# Mutating a minibinder against a Roadblock/LAMTOR2 protein

The target is a Roadblock/LAMTOR2 domain-containing protein from the archaeal group Thermoproteota; the sequence shown may be a single domain of it.

Target sequence: MSTRLEKIEEKLRELETAVPNIEGSAVISLDGLVMASRFRSDVSEERVAAMSSALLSIAERINEELGRGDFQRALVTGRNGFIVLTPAGPDALIACICSKEAKLGMIFYELDKLSREITQIISGP

The site includes a stretch of strand and loop from Ser29 to Met35 and a second from Pro90 to Ala92. Helices contribute Arg4, Leu5, Ile8 and Ile122, along with polar residues such as Ser57, Glu60 and Glu64.

The binder is a helical protein of 85 residues.

Starting sequence: PVTEADVERLLAAYRAVSARAIEPVRESGPDPDGSIERHLIAVRDAVLARVRDMRARGESPAEIVRVIERGIRGMRLLLRVHFEP

Here is the predicted structure of the unmutated complex.
Amino acid sequence: MSTRLEKIEEKLRELETAVPNIEGSAVISLDGLVMASRFRSDVSEERVAAMSSALLSIAERINEELGRGDFQRALVTGRNGFIVLTPAGPDALIACICSKEAKLGMIFYELDKLSREITQIISGP
Amino acid sequence: PVTEADVERLLAAYRAVSARAIEPVRESGPDPDGSIERHLIAVRDAVLARVRDMRARGESPAEIVRVIERGIRGMRLLLRVHFEP
């Protein structure tokens, strides 16, 4: 194992293997910088990262205004599937695109596990 | 207390850190149309514009510093993830 990027990329590959309904994933900074991604070539990872960061900012504001506490997760539901955003430590965000056949309980479980792993890779020695 | 001098110091640090993050993308990445570089520049410019707007509205130096610090952390994480073991 060499770079943190390679370790993060390995974890994203493992996620896809564990959850076959995942259609894409990324680790991004809270201000919209892509650190690693696994999207089809027709997806603009930069736009996804920018939009995810904007959504996080709004979600944080809503939680603050209504006294709901720290951001834990956002779920965006569309006719054709789901987008899940979850934190990975204090400085990163995981974005995940899922098919409509995805079982959200499984997705949430696997993303919580991935969040802990990514946090360790970013913040560890 | 947090002062305007602290804001200026952190803006200078932010420009330096973002330049260091952008340079490796230009040099080492497969970025044939420059879109990744343009995105990084756009993020830097958006943070700087937000700070400028906050100052024009008279928001406190402490609030402005927090915005700059988040930006610095984001650029530092990019460098750490891509270029540190």

All structures and changes in binding described here are predictions, not measurements. Each variant is compared with the parent sequence, the best design up to that point. The first parent is the starting design, which the model cannot place reliably on the target.

## Val43His/Arg73Tyr/Glu84Asp

This variant scores below the parent sequence and is dropped. It puts polar rings in the binder's second and third helices and shortens an acid in its tail. Neither sequence docks reliably, so there are no contacts to explain the difference.

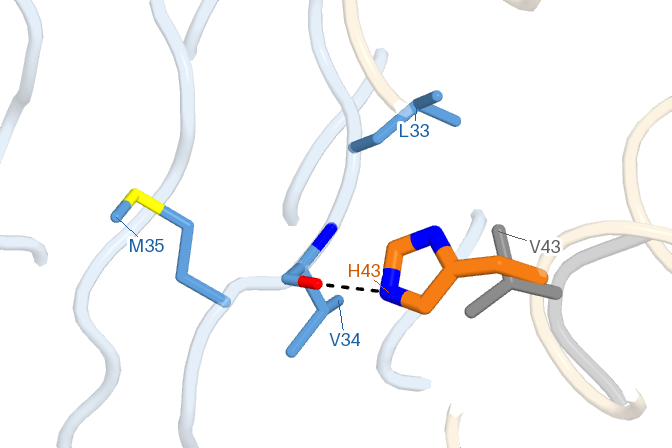
Val43His near target Leu33, Val34 and Met35, with the old binder overlaid on the new pose; in close-ups, old side chains are gray, new ones orange and target residues blue. Dashes in these pictures mark polar contacts in a single prediction; only those that persist from model to model count as bonds in the text.

## Arg70Glu/Met75Gln/Glu84Ile

Predicted binding is weaker, and the parent stays. The binder's third helix undergoes a charge reversal and trades methionine for a polar amide, while the tail turns more hydrophobic. How this variant would meet the target is unresolved.

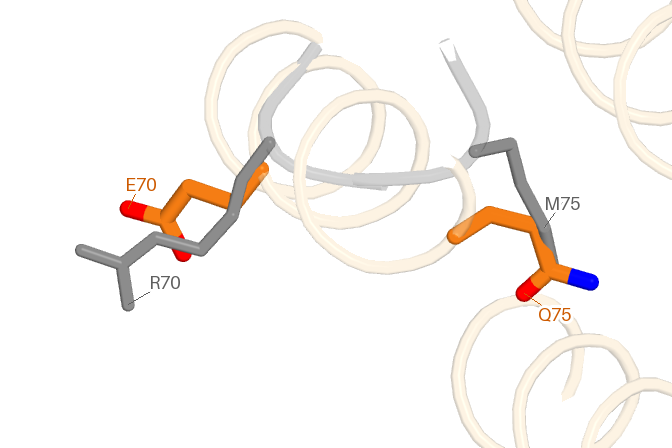
Arg70Glu and Met75Gln, with the old binder overlaid on the new pose and no target residue near enough to draw.

## Arg70Val/Val81Phe/His82Tyr

By the model, this variant is less likely to bind and is set aside. It removes a charge from the third helix and adds aromatic bulk at its end, without yielding a dependable complex.

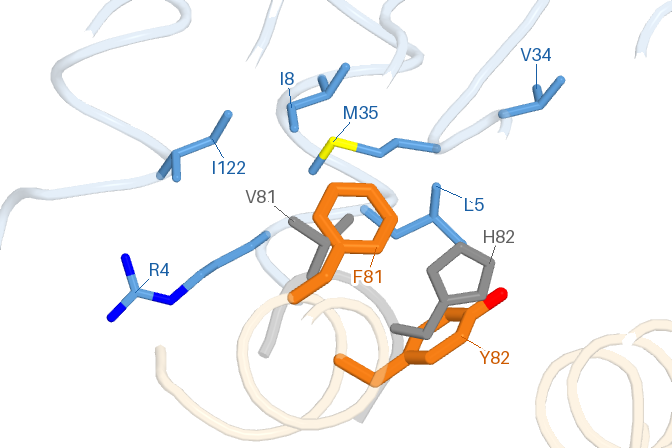
Val81Phe and His82Tyr beside target Arg4, Leu5, Ile8, Val34, Met35 and Ile122.

## Arg73Asn/Val81Ser/Glu84Thr

The combination is computed to be unfavorable and is discarded. All three new side chains are small, neutral and polar. They can form hydrogen bonds, but no partners can be assigned while the binder's position is uncertain.

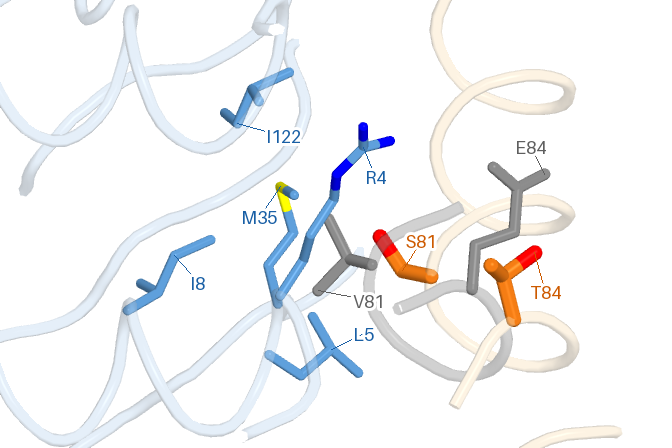
Val81Ser and Glu84Thr beside target Arg4, Leu5, Ile8, Met35 and Ile122.

## Arg80Lys/Val81Phe/His82Ser

This variant is predicted to bind more weakly, leaving the parent in place. At the end of the third helix it keeps a positive charge, enlarges one side chain and shrinks the next. The cost cannot be traced to any one of them.

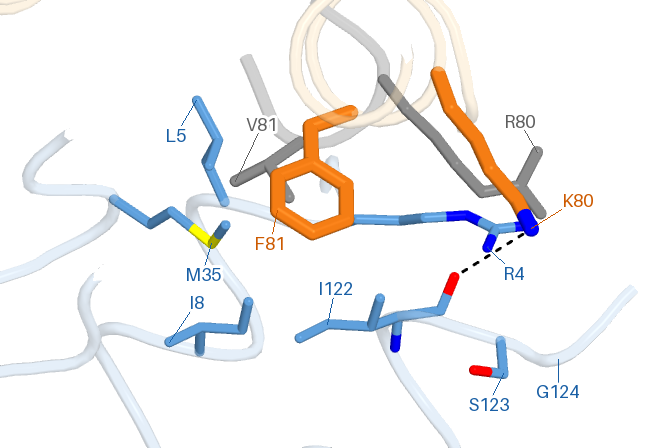
Val81Phe and Arg80Lys near target Arg4, Leu5, Ile8, Met35, Ile122 and Ser123.

## Leu77Tyr/Arg80Lys/Pro85Phe

The variant scores below the parent and is not kept. Aromatic rings enter the third helix and the last position of the tail, alongside a conservative change to lysine. The added nonpolar surface establishes no trustworthy interface.

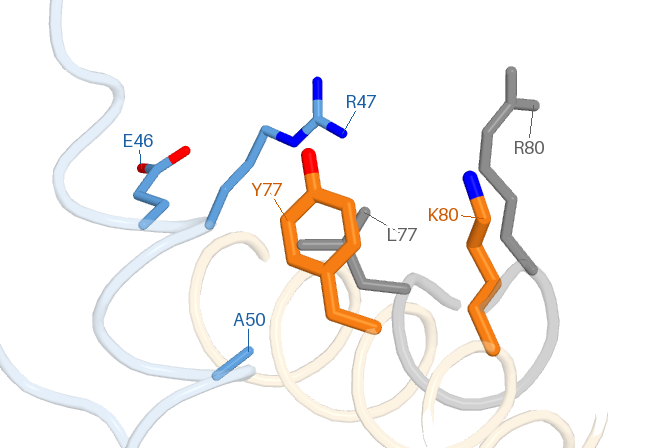
Leu77Tyr and Arg80Lys with target Glu46, Arg47 and Ala50, the old binder overlaid on the new pose.

## Val81Ala/His82Phe/Glu84Tyr

These mutations are computed to be unfavorable together, so the parent remains. Binder position 81 is trimmed to a methyl group, and two polar neighbors give way to larger aromatics. The docking is still ambiguous.

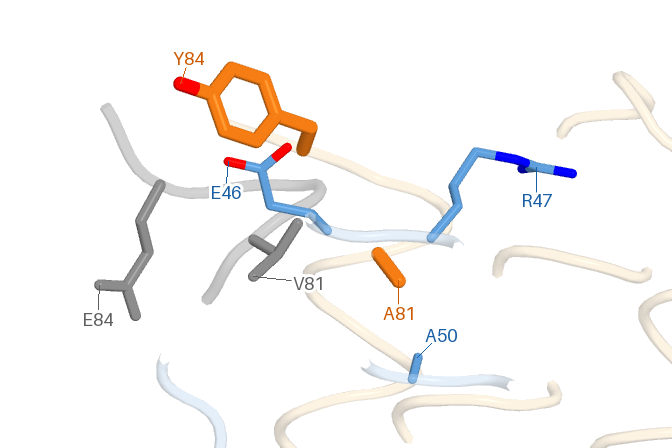
Val81Ala and Glu84Tyr with target Glu46, Arg47 and Ala50, the old binder overlaid on the new pose.

## Ala16Glu

Predicted binding is weaker, and the mutation is dropped. It adds a negative charge to the first helix in place of alanine, a strong helix former. No known contact accounts for the loss.

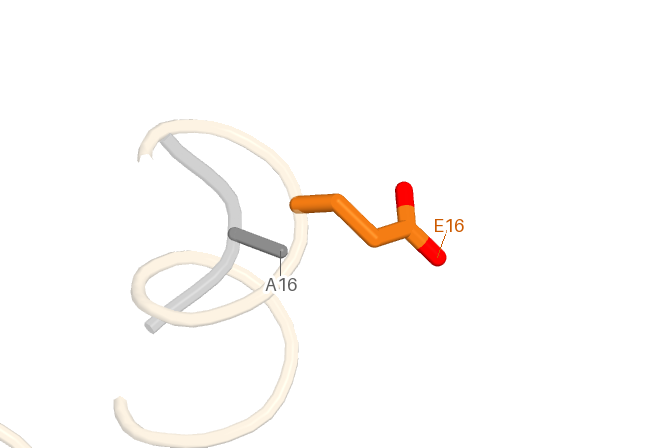
Ala16Glu, with no target residue close enough to show.

## Arg70Lys/Arg73Asn/Arg80Met

The model rates this variant less likely to bind, and it is set aside. The third helix loses three guanidinium groups, versatile hydrogen-bond donors, and only position 70 stays charged. Without a settled complex, their importance cannot be judged.

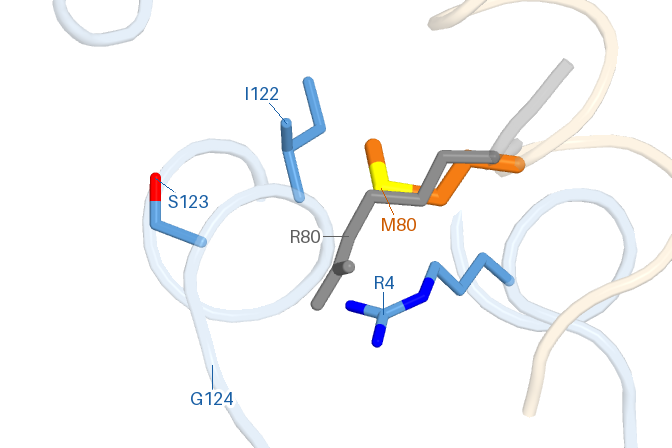
Arg80Met near target Arg4, Ile122, Ser123 and Gly124.

## Glu84Tyr

This mutation scores below the parent and is discarded. Replacing the tail's acid with an aromatic ring brings no benefit on its own, and the binder still has no definite placement.

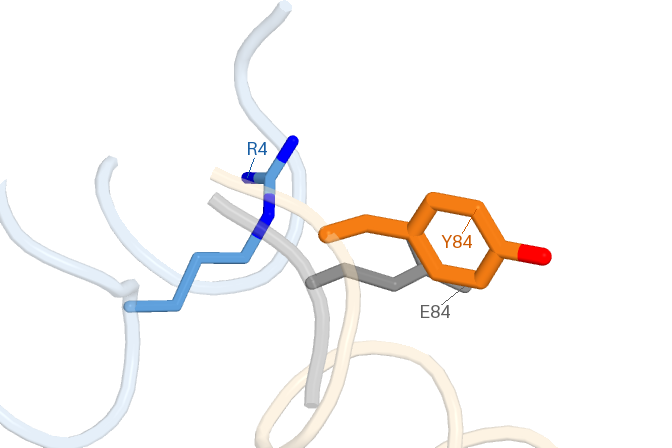
Glu84Tyr near target Arg4.

## Glu84Lys

The variant is predicted to bind more weakly, so Glu84 stays. Here the same tail position switches from negative to positive. Both single replacements may forfeit something useful about the acid, although no reliable contact confirms this.

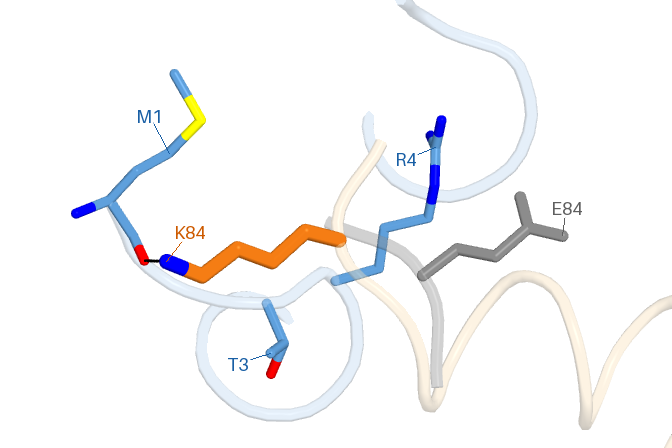
Glu84Lys near target Met1, Thr3 and Arg4.

## Val43Met/Arg73Ile/Pro85Val

This set is computed to be unfavorable and is not retained. It lengthens a nonpolar side chain in the second helix, makes a charged position in the third hydrophobic and removes the terminal proline. The structures are too uncertain to supply a reason.

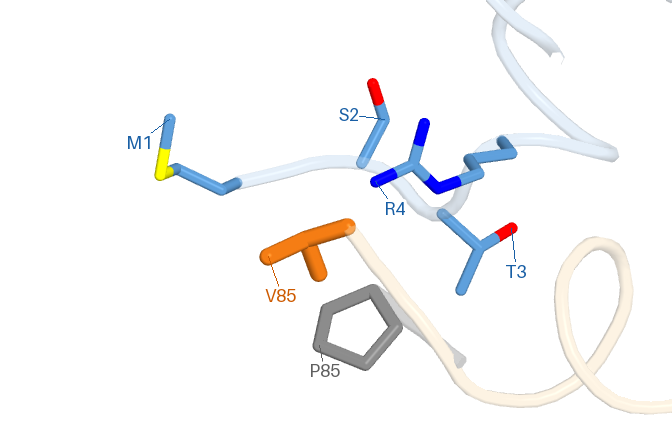
Pro85Val near target Met1, Ser2, Thr3 and Arg4.

## Gly74Asn/Glu84Tyr/Pro85Gln

Predicted binding is weaker, and the parent is unchanged. Asparagine adds a side chain where the third helix had none, and the tail loses its acid and proline. The binder's orientation remains in doubt.

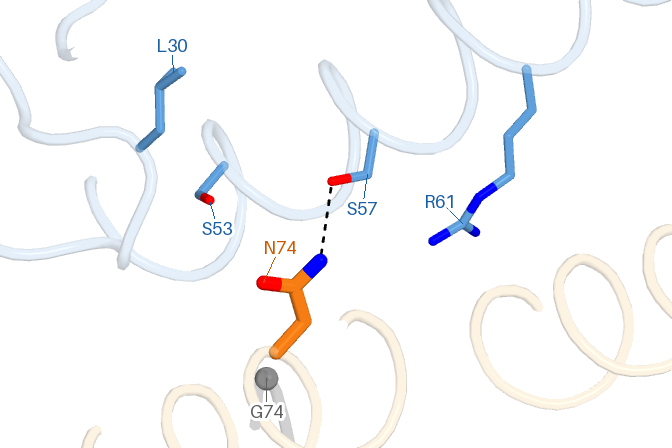
Gly74Asn with target Leu30, Ser53, Ser57 and Arg61, the old binder overlaid on the new pose.

## Arg73Lys/Leu77Glu/Val81Asp

This variant is less likely to bind, by the model, and is dropped. Positions 73, 77 and 81 lie along one face of the third helix, and two of them turn from hydrophobic to acidic. Burying such charges would be costly, but no dependable structure shows that happening.

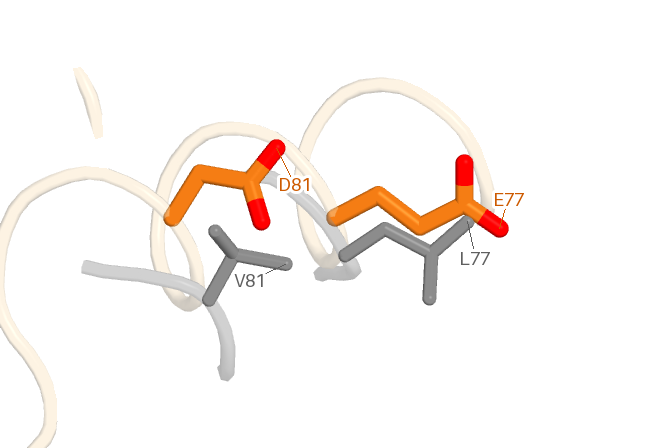
Val81Asp and Leu77Glu, with the old binder overlaid on the new pose and no target residue within drawing range.

## Ser35Thr/His39Phe/Glu84Asp

The variant scores below the parent, which stays. The binder's second helix gains a branched side chain and exchanges a polar ring for a nonpolar one, while the tail's acid is shortened. No interface can be read with confidence.

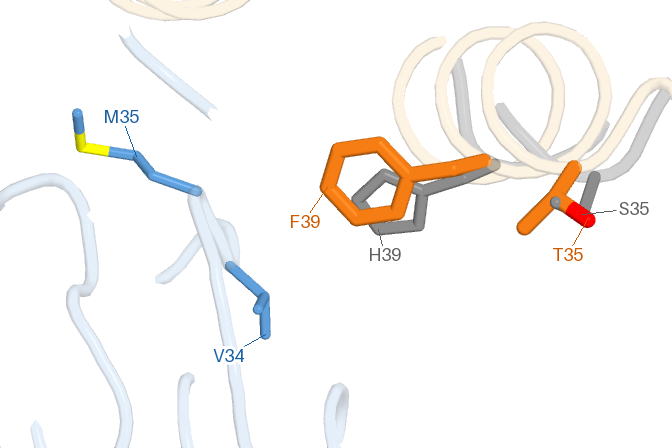
His39Phe and Ser35Thr with target Val34 and Met35, the old binder overlaid on the new pose.

## Arg70Tyr

This variant is predicted to bind more tightly and becomes the parent sequence. The model can now place the binder: Tyr70, in the third helix, rests against target Leu30 and Glu60 and forms a hydrogen bond with Glu60.

Tyrosine plausibly suits this mixed surface because its ring can cover a leucine while its hydroxyl reaches a carboxylate. Glutamate, valine and lysine lack that pairing of ring and hydroxyl, although each was tried here only alongside other mutations.

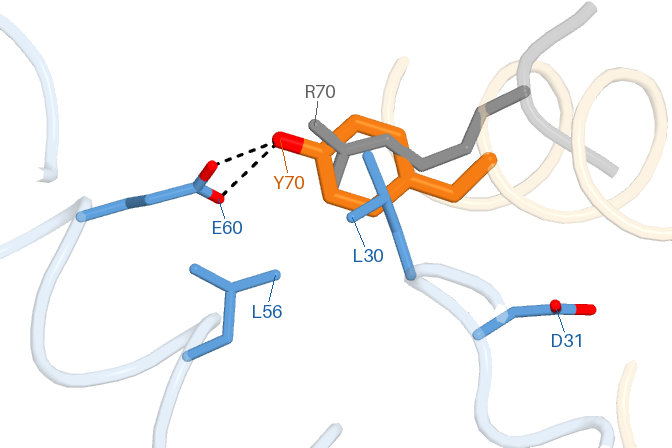
Arg70Tyr among target Leu30, Asp31, Leu56 and Glu60.

## Val81Leu

Predicted binding is much weaker, and the parent keeps its valine. Near the end of the third helix, Val81 nestles against target Leu5, Ile8 and Met35, and its backbone forms a hydrogen bond with that of Leu5. With leucine, the model no longer finds a reliable arrangement.

The extra carbon and different branching may fit poorly given this parent's neighboring side chains. Even a conservative mutation can unsettle a modelled interface.

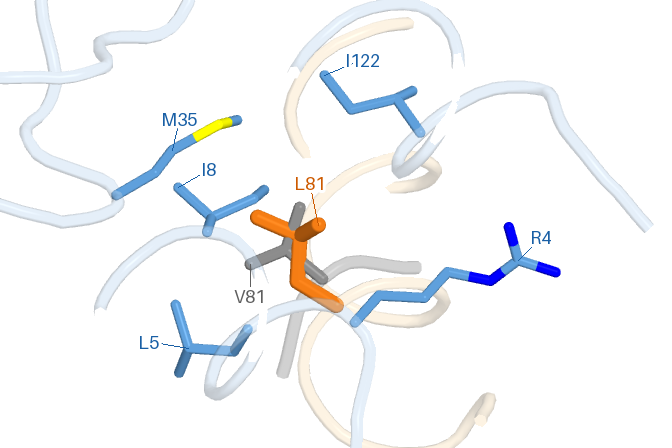
Val81Leu beside target Arg4, Leu5, Ile8, Met35 and Ile122.

## Arg20Glu/Leu78Phe/Arg80Lys

This variant scores far above the parent, and all three mutations are carried forward. Binder position 20, in the first helix, makes no consistent contact before or after. In the third helix, Phe78 lies against target Met35 as Leu78 did, now offering an aromatic face, often a good partner for methionine.

Lys80 keeps the arginine's packing against target Arg4 and Ile122 and its hydrogen bond to the Ile122 backbone, but loses the one to the Ser123 backbone. Its positive charge is still close to that of Arg4.

Elsewhere, binder His39 gains contact with target Val34, and binder His82 with Met35. Closer seating on this hydrophobic stretch may explain the gain, but no single mutation can be credited. Arg80Lys also appeared in two variants that scored below their parent.

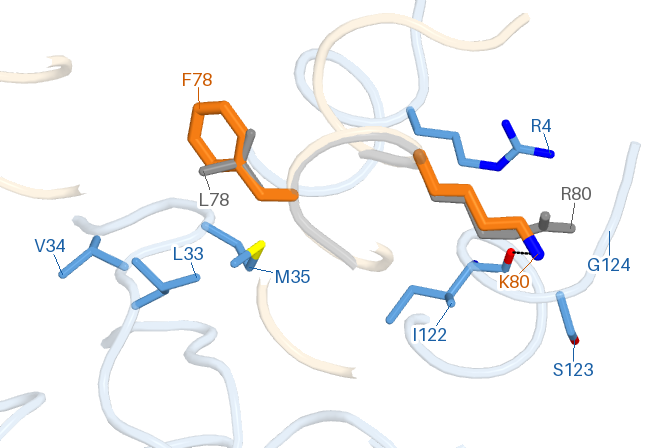
Arg80Lys and Leu78Phe with target Arg4, Leu33, Val34, Met35, Ile122 and Ser123.

## Pro30Ile/Arg52Ala/Val81Leu

The combination is computed to be favorable and becomes the parent sequence. Binder positions 30, in a loop, and 52, in the second helix, have no lasting target contact in either form. Leu81 keeps the valine's contacts with target Ile8 and Met35 and adds Arg4, while giving up both packing and the backbone hydrogen bond with Leu5.

Other contacts shift too. Binder Val43 gains target Asp31, binder Met75 loses Leu33, and binder Leu77 loses Ser29 and Ala92. These exchanges do not clearly explain the improvement.

Val81Leu was strongly unfavorable in the earlier parent, yet is accommodated here. Phe78 and Lys80 may have changed the room available, or the two accompanying mutations may compensate. Leucine itself is not shown to be an advantage.

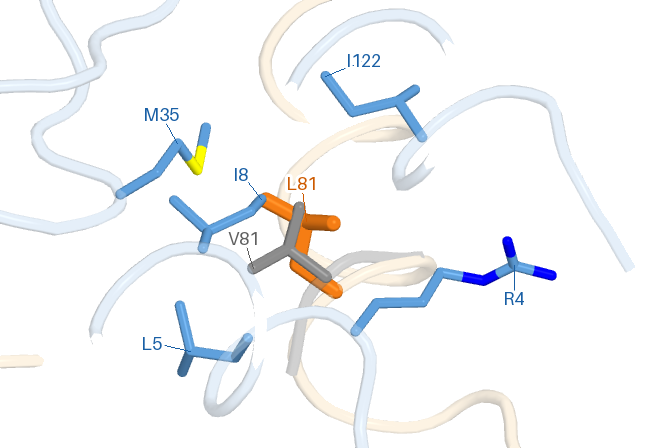
Val81Leu in the new sequence background, beside target Arg4, Leu5, Ile8, Met35 and Ile122.

## The resulting design

This last variant is the best overall, scoring far above the starting design with a confidently modelled interface. It carries Arg20Glu/Pro30Ile/Arg52Ala/Arg70Tyr/Leu78Phe/Arg80Lys/Val81Leu.

Final sequence: PVTEADVERLLAAYRAVSAEAIEPVRESGIDPDGSIERHLIAVRDAVLARVADMRARGESPAEIVRVIEYGIRGMRLFLKLHFEP

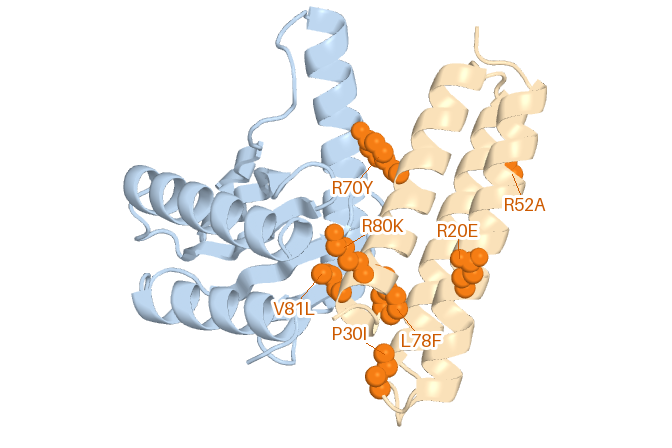
The final complex, with the target pale blue, the binder pale orange and side chains that differ from the start as orange spheres.

## What the target wants from a binder

The predictions favor nonpolar cover for target Met35 and its surroundings. Binder Leu77, Phe78 and Leu81 converge on that methionine, with Leu77 also reaching Ile122, Leu81 reaching Ile8, and His82 resting on Leu5. From the second helix, His39, Leu40 and Val43 cover target Leu33, and His39 forms a hydrogen bond to the Val34 backbone.

At binder position 70 they favor tyrosine, serving both target Leu30 and Glu60; this is the only gain isolated to one mutation. Basic side chains supply polar contacts: binder Arg66 forms salt bridges with target Glu60 and Glu64, Arg73 pairs with Asp91 and the Pro90 backbone, Arg50 bonds to Ser57, and Lys80 to the Ile122 backbone. Every variant that replaced Arg73 scored below its parent, though each carried other mutations.

The modelled interface argues against acids at binder positions 77 and 81, and against assuming that hydrophobic residues at 81 are interchangeable, since the fit appears to depend on the rest of the sequence. No replacement of binder Glu84 was part of an improvement. Like charges remain close between binder Lys80 and target Arg4, and between binder Glu63 and target Glu64; whether relieving them would strengthen predicted binding is still open.